The target is an MFS transporter from *Pleomorphomonas carboxyditropha*.

Target sequence: MRIAIDIGGARLTATLADNPSARDFAAMLPLDLTFEDYASIEKIAYLPRKLTTEGSGPFANEAIGDLAYYAPWGNIIFYYGNYRYSNDVIRLGRFDGDIAPLLRDGRFAARITRLP

Starting binder sequence: MSRRDRKKRKAILEFLKELGKHSPKGAEALELLKKDGKDAASMERLAREALDALEEEAKKKGWPDKIKQDIEIKFEVLDQ

The two are predicted to dock like this:
Amino acid sequence: MRIAIDIGGARLTATLADNPSARDFAAMLPLDLTFEDYASIEKIAYLPRKLTTEGSGPFANEAIGDLAYYAPWGNIIFYYGNYRYSNDVIRLGRFDGDIAPLLRDGRFAARITRLP
Amino acid sequence: MSRRDRKKRKAILEFLKELGKHSPKGAEALELLKKDGKDAASMERLAREALDALEEEAKKKGWPDKIKQDIEIKFEVLDQ
């Protein structure tokens, strides 16, 4: 399944992983979220409810452009820097291409929708 | 303060702001750095003291693995 992330006049797309948490996230769409900078490598936004963590566990091939979820805080993460797997982080998917539109300073609003 | 130093300060403040929503130690560090960390030397010293204290608390209290990694990343930012 693919999703769109609309930020001002730019649209990015991402491909969701085949896992229960990613499907739960997709079921909540459409969403309007406000993203903030965190930890120099993340853009984060809190979800209106927590996702299922069913079947979650360690994953490999961490990459810039990963879309993830941090279960204890209940937030979405857009990774734009290198990271290592940490407990309770669940990868939901990955951006399909250039993430430059994410790399603006400060808070930004994004609309996230399912793509057909 | 140089542009580079302002970016470092901003990165540390953003981390502490978010951590402070979940940790009194993070909230305390945020306010101190905002109040007293306005020039390059103060910012570096206070940020490093804050991260040292948070790392110690994380070890003592068994903080989540994710937050420990976030602290490590902030030390790397200061060391750039």

All structures here are predicted, and each verdict on binding is computed from the modelled interface rather than measured.

## Mutant 1: Q80A

Q80A shortens the binder's C-terminal residue, which lies in a loop and makes no lasting contact with the target. The mutation is predicted to be harmless. Alanine makes no lasting contact either, so the lost amide probably contributes little. With nothing gained, the starting design remains the parent, the sequence on which the next mutant is built.

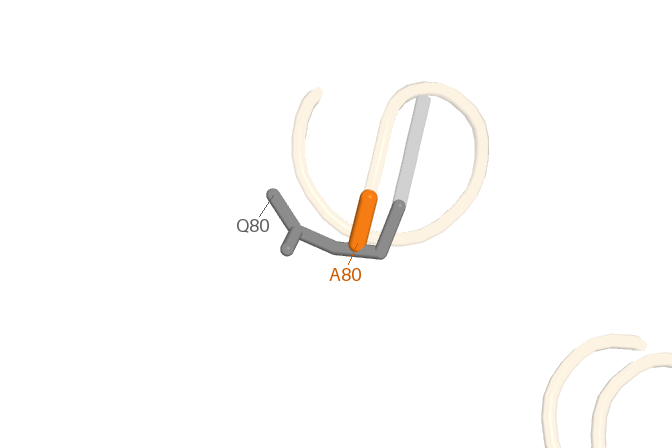
Q80A is shown with the old side chain in gray and the new in orange; target residues, blue in the close-ups, are too distant to appear here. The close-ups each come from a single predicted structure, whose polar contacts are dashed; only those that persist from model to model count as bonds in the text.

## Mutant 2: I67D

I67, in binder helix 4, rests against the target's Y70 and W73, and I67D replaces its hydrocarbon side chain with a short acid. The mutant is predicted to bind far more weakly and is dropped. No reliable bound arrangement emerges. A likely reason is that a carboxylate must give up water to sit against these aromatic rings and finds no opposite charge in return.

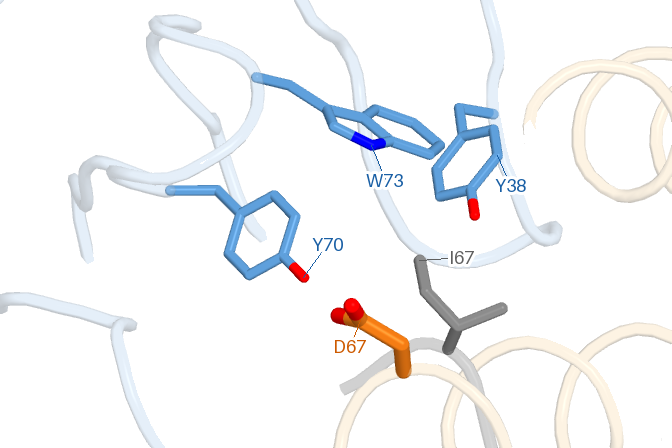
I67D is overlaid on the parent's pose beside target Y38, Y70 and W73.

## Mutant 3: K66Y

K66Y alters the neighboring helix 4 residue, a lysine that forms a salt bridge with target E42 and lies against target Y70, S86 and V89. In silico, this mutant underperforms badly, so K66 stays. Its placement on the target is uncertain. Tyrosine cannot supply the positive charge, and its rigid ring may fit poorly where a slender chain passes.

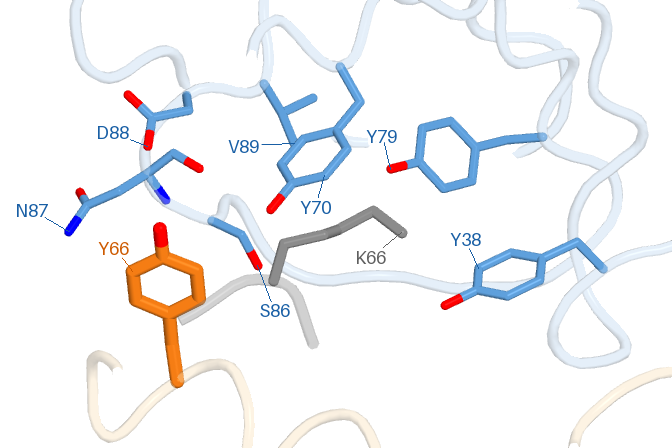
K66Y is superimposed on the parent's pose among target residues including Y70, Y79, S86 and V89.

## Mutant 4: K74R

Farther along helix 4, binder K74 touches target A39 and hydrogen-bonds to the A39 backbone and to target S40. K74R keeps the charge and enlarges the group that carries it. The change is predicted to be harmful and is not kept. Arginine makes the same contacts as lysine, so these do not explain the loss.

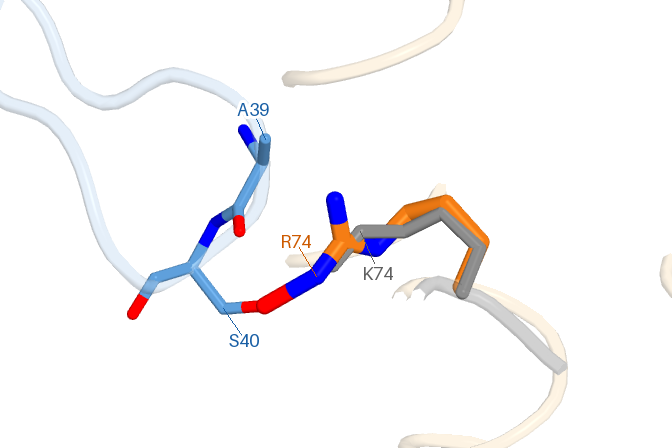
K74R is shown next to target A39 and S40.

## Mutant 5: K74F

K74F puts an uncharged ring in place of the same lysine, with its hydrogen bonds to target A39 and S40. Predicted binding is about the same, and the parent is retained.

Phenylalanine still touches A39 but forms no hydrogen bonds. Elsewhere, binder F15, L19 and H22 gain packing against target A39, W73 and Y46, respectively, while binder E72 loses its salt bridge to target R84. Gains and losses may cancel, but position 74 appears not to need a charge.

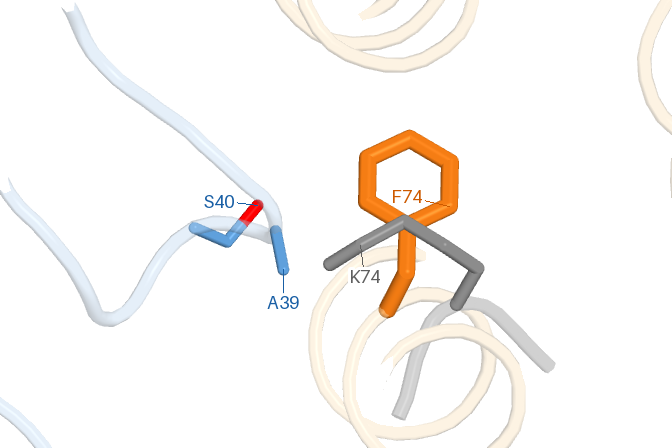
K74F appears alongside target A39 and S40.

## Mutant 6: G26A/D36H

G26A/D36H changes two residues of binder helix 2, neither in steady contact with the target. The double mutant outperforms the parent in silico and takes its place.

The new side chains also stay off the interface, although L19 in binder helix 1 now packs against target W73. Alanine favors a helix more than glycine does and might steady the fold behind the binding face. Neither mutation is tested alone, so the gain belongs to the pair.

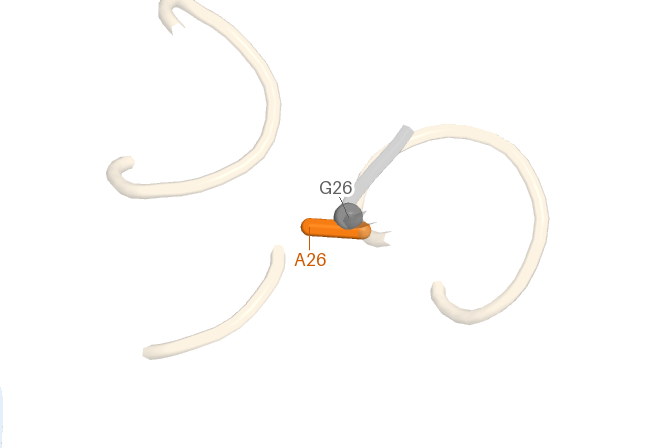
G26A is shown with no target residue near enough to draw.

## Mutant 7: P64M

P64M replaces a proline in the binder loop just before helix 4, where it only grazes target Y70. Much weaker binding is predicted, and the proline stays.

Methionine finds no stable partner on the target, and binder I67 loses its packing against Y70. In addition, binder H22 gains packing against target Y46, and binder E14 is no longer close to the like charge of target D37. Proline restricts the backbone, so its value may lie in positioning the start of helix 4.

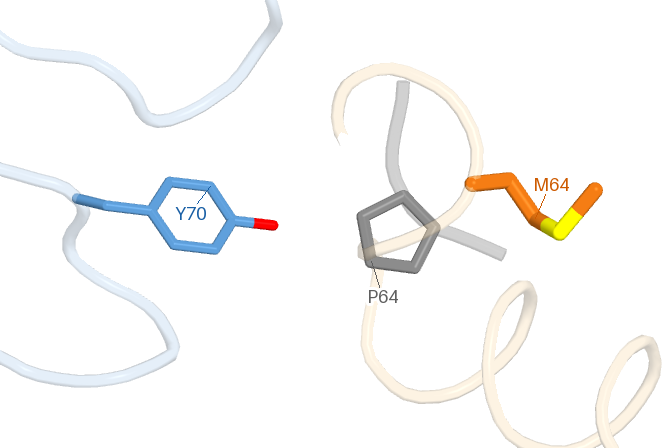
P64M is shown near target Y70.

## Mutant 8: E18M

In binder helix 1, E18 packs against target Y38 and I44, hydrogen-bonds to target Y46, and sits near the like charge of target E36. E18M substitutes a nonpolar chain of similar length. It is predicted to be very harmful and is discarded.

Methionine touches target E36, Y38, I44 and Y46, but the hydrogen bond is gone, as is the salt bridge from binder K17 to E36. Losing these polar interactions apparently costs more than relief from repulsion returns.

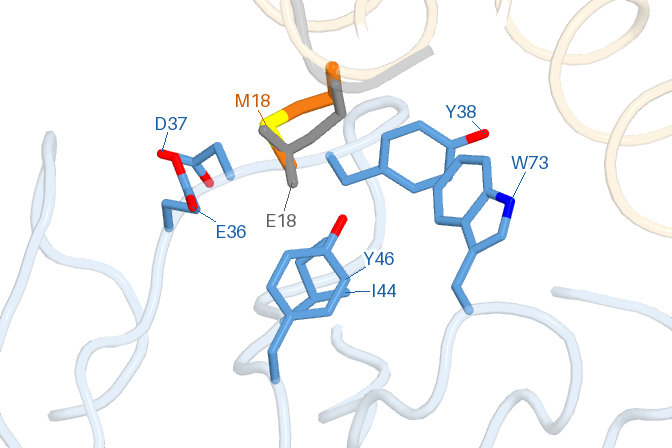
E18M is surrounded by target E36, D37, Y38, I44, Y46 and W73.

## Mutant 9: F15M/I67S

F15M/I67S alters both of the binder's contact helices. F15 in helix 1 leans on target Y38, and I67 in helix 4 on target Y70 and W73. The pair underperforms by a wide margin in silico and is set aside.

The modelled complex is too uncertain to read contacts from. Serine offers little nonpolar surface, which would fit the result for I67D, but loss of the F15 ring may also contribute.

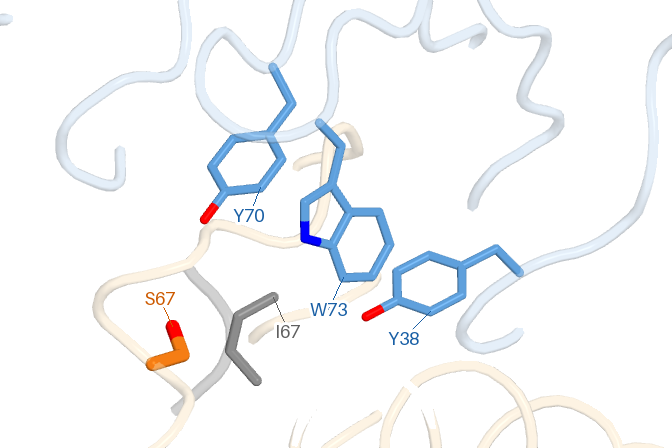
I67S is placed on the parent's pose with target Y38, Y70 and W73.

## Mutant 10: K66R/I67D

K66R/I67D puts arginine in place of the binder lysine paired with target E42, and aspartate in place of the isoleucine against target Y70 and W73. This mutant is predicted to bind much more weakly, leaving the parent unchanged. It has no dependable binding mode. Since I67D alone has a similar effect on the starting design, the result says little about arginine.

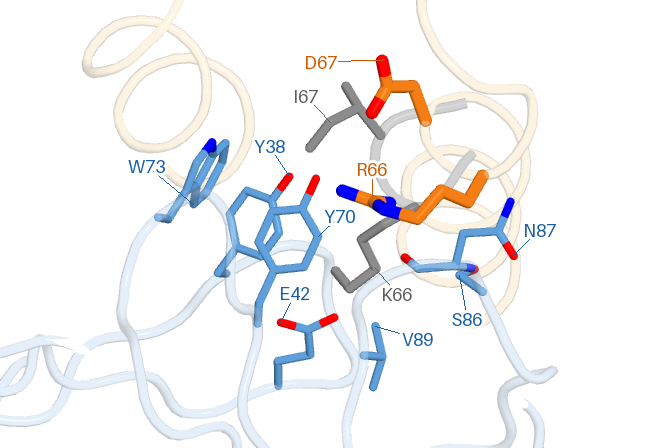
K66R/I67D is overlaid on the parent's pose near target residues including E42, Y70, W73 and V89.

## Mutant 11: K66M

K66M keeps a long, unbranched side chain where the binder's lysine meets target Y70, S86 and V89, but removes the charge facing target E42. The prediction is that it is strongly harmful, and it is rejected.

The binder no longer settles convincingly on the target. Methionine should fit more easily than tyrosine, so bulk alone is an unlikely explanation for both results. What they share is loss of the salt bridge.

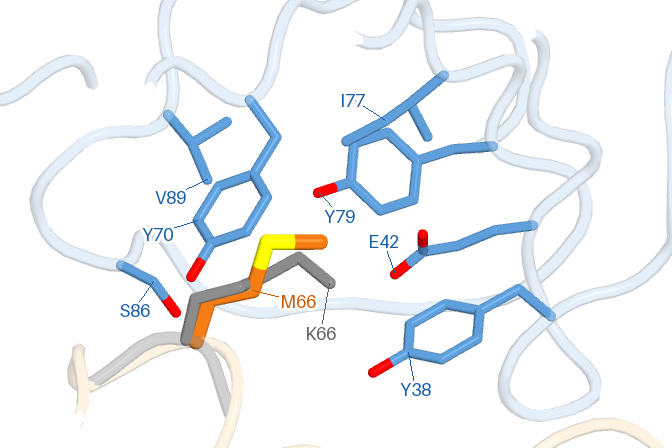
K66M is shown among target residues including E42, Y70, S86 and V89.

## Mutant 12: K66R/D70H

K66R/D70H changes two residues a turn apart in binder helix 4. K66 pairs with target E42, while D70 lies near that same acid, hydrogen-bonds to target Y38, and touches both Y38 and target A39. Computed binding is far weaker, and neither mutation is carried forward. No trustworthy complex is obtained, and either change could be disturbing the polar cluster around E42.

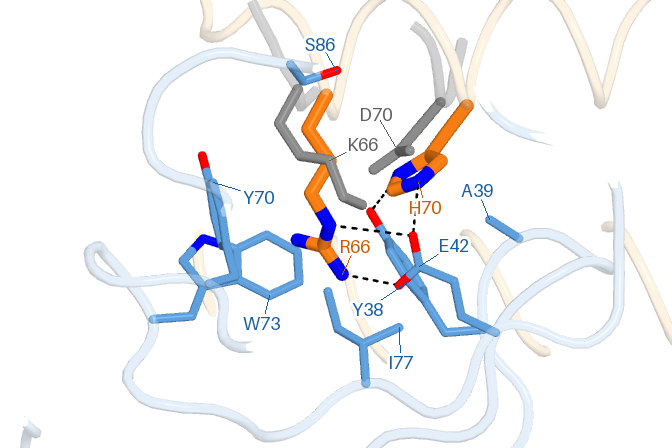
K66R/D70H appears with target residues including Y38, A39, E42 and Y70.

## Mutant 13: D70H

D70H on its own replaces the binder aspartate that contacts target Y38 and A39, removing a negative charge near target E42. It underperforms severely in silico, so D70 is kept.

Again the bound position is unresolved. This mutation is enough to account for the preceding result. Aspartate's compact shape and hydrogen bond to Y38 may matter more than any repulsion from E42, which the nearby binder K66 could offset.

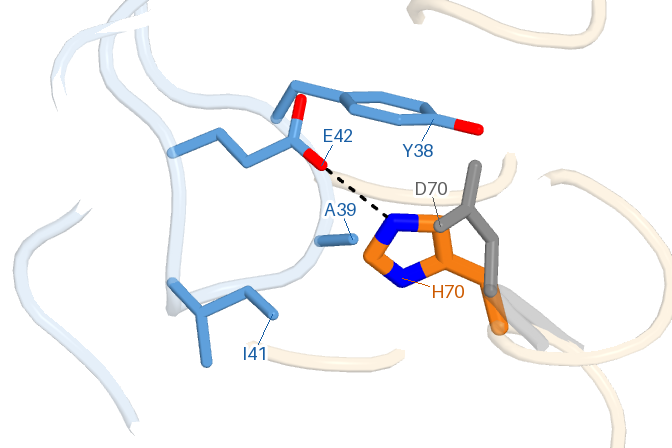
D70H is shown beside target Y38, A39, I41 and E42.

## Mutant 14: E18Q

E18Q converts an acid to an amide where binder helix 1 touches target Y38 and I44, hydrogen-bonds to target Y46, and approaches target E36. The mutant is predicted to bind more tightly and becomes the parent, with G26A/D36H retained.

Glutamine preserves the packing and the Y46 bond, and now hydrogen-bonds to E36 as well. Binder F15 also gains contact with target A39. Both methionine and glutamine remove the charge, but only the amide can donate a hydrogen bond to the formerly repulsive neighbor, which probably explains their opposite outcomes.

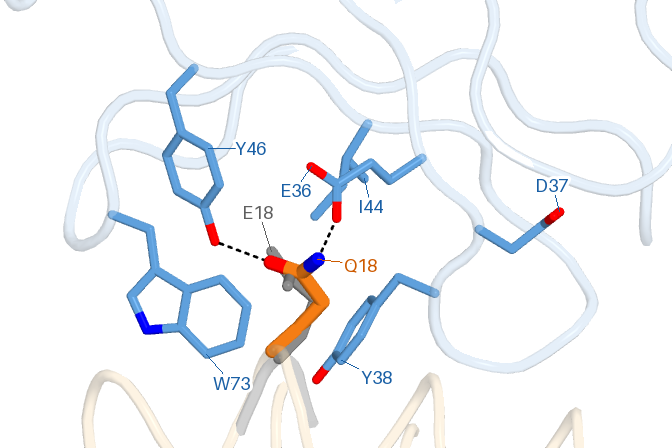
E18Q is shown amid target E36, D37, Y38, I44, Y46 and W73.

## Mutant 15: D70V

D70V places a small, branched hydrocarbon where the binder's aspartate hydrogen-bonds to target Y38 and touches target A39. It is predicted to be highly harmful and is not adopted.

The model gives no clear docking arrangement. Valine cannot make the hydrogen bond and is only a modest helix former. Together with D70H, this suggests a specific need for a short polar group such as aspartate's.

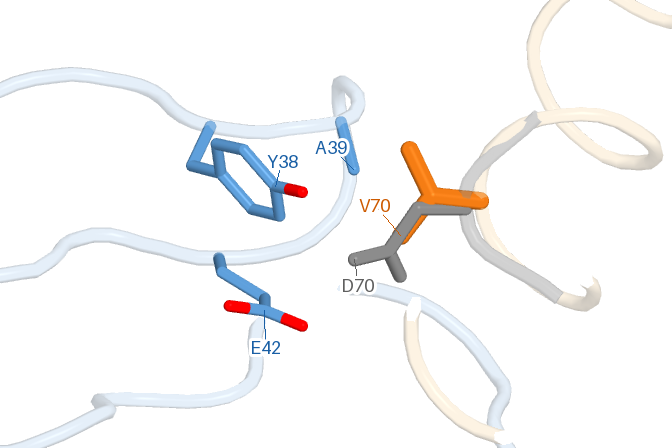
D70V appears next to target Y38, A39 and E42.

## Mutant 16: E14P

E14, in binder helix 1, lies against target D37, bringing like charges together. E14P exchanges it for proline. The mutation is predicted to be harmless but offers no clear gain, so the parent keeps E14.

Proline still touches D37, without the repulsion. That relief may be balanced by proline's usual cost within a helix, or the position may simply matter little.

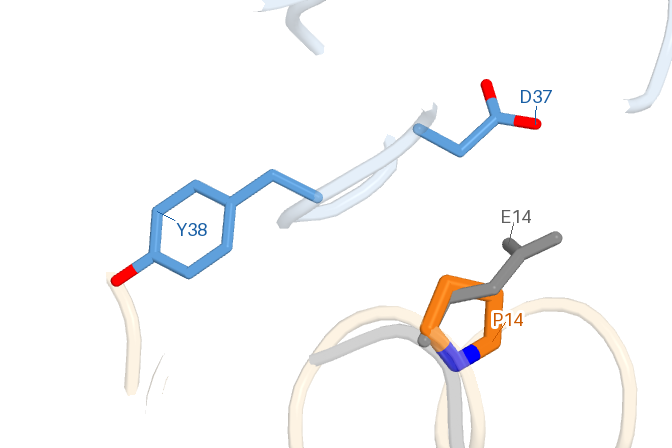
E14P is shown with target D37 and Y38.

## Mutant 17: K74M

In the current parent, binder K74 touches target A39 and hydrogen-bonds to target S40. K74M swaps it for a flexible, uncharged chain. In silico the mutant outperforms the parent, and the mutation is carried forward.

Methionine keeps the A39 contact and gives up the hydrogen bond. A slim nonpolar chain may cover A39 without the cost of partly dehydrating a charge. This would fit the loss with charged arginine and the unchanged result with bulkier phenylalanine, although both of those are made on the starting design.

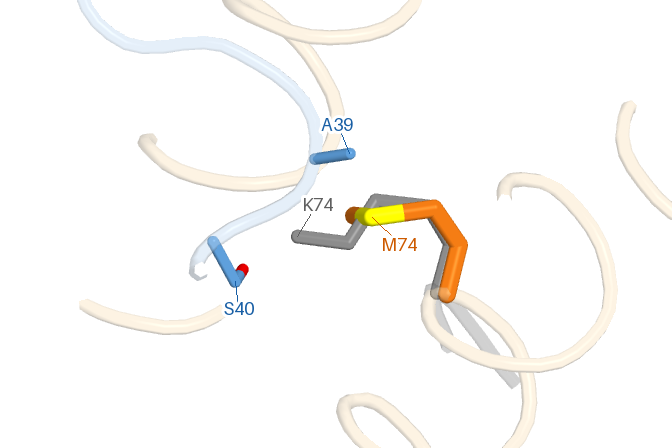
K74M is shown beside target A39 and S40.

## Mutant 18: Q18F/K66R

Q18F/K66R replaces the binder glutamine that hydrogen-bonds to target E36 and Y46, along with the lysine that pairs with target E42. The combination is predicted to bind far more weakly, and the parent stands.

No well-defined complex results. Phenylalanine lacks the amide's hydrogen bonds, as methionine does, and arginine may fit poorly in the lysine's space. Their effects cannot be separated, because neither is tested alone.

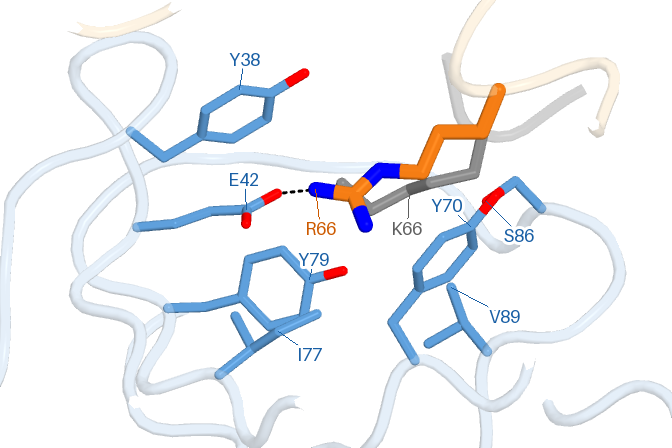
K66R is shown among target residues including E42, Y70, S86 and V89.

## The resulting design

The best design overall carries E18Q/G26A/D36H/K74M. It is predicted to bind much more tightly than the starting design, and its interface is modelled with confidence.

Final binder sequence: MSRRDRKKRKAILEFLKQLGKHSPKAAEALELLKKHGKDAASMERLAREALDALEEEAKKKGWPDKIKQDIEIMFEVLDQ

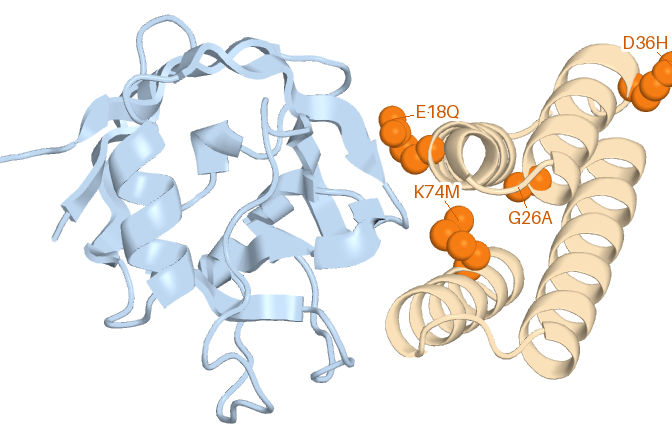
The whole final complex is shown with the target in pale blue, the binder in pale orange, and side chains that differ from the start as orange spheres.

## What this target wants from a binder

The predictions favor a binder whose helices 1 and 4 cover the target's aromatic Y38, Y70 and W73 while satisfying the polar groups around them. On helix 4, they favor lysine at 66 to pair with target E42, a hydrophobic residue such as isoleucine at 67 against Y70 and W73, and aspartate at 70 to hydrogen-bond to Y38. At binder position 74, a flexible nonpolar chain such as methionine suits target A39.

On helix 1, the preferred residue at 18 is glutamine, a neutral hydrogen-bonding partner for target E36 and Y46. Binder F15, L19 and H22 add packing, and binder K10 and K17 form salt bridges to target D105 and E36, though none of these is tested alone. Behind the interface, the predictions favor keeping the binder's P64 and the A26/H36 pair, while positions 14 and 80 tolerate the changes tried.

The binder changes to avoid, by the same predictions, are removing the charge at 66, placing a small polar or acidic residue at 67, replacing D70, making position 18 nonpolar, and putting arginine at 74. Nearby like charges need to be judged case by case: removing a binder acid is predicted to help here only when the replacement preserves its shape and hydrogen bonding.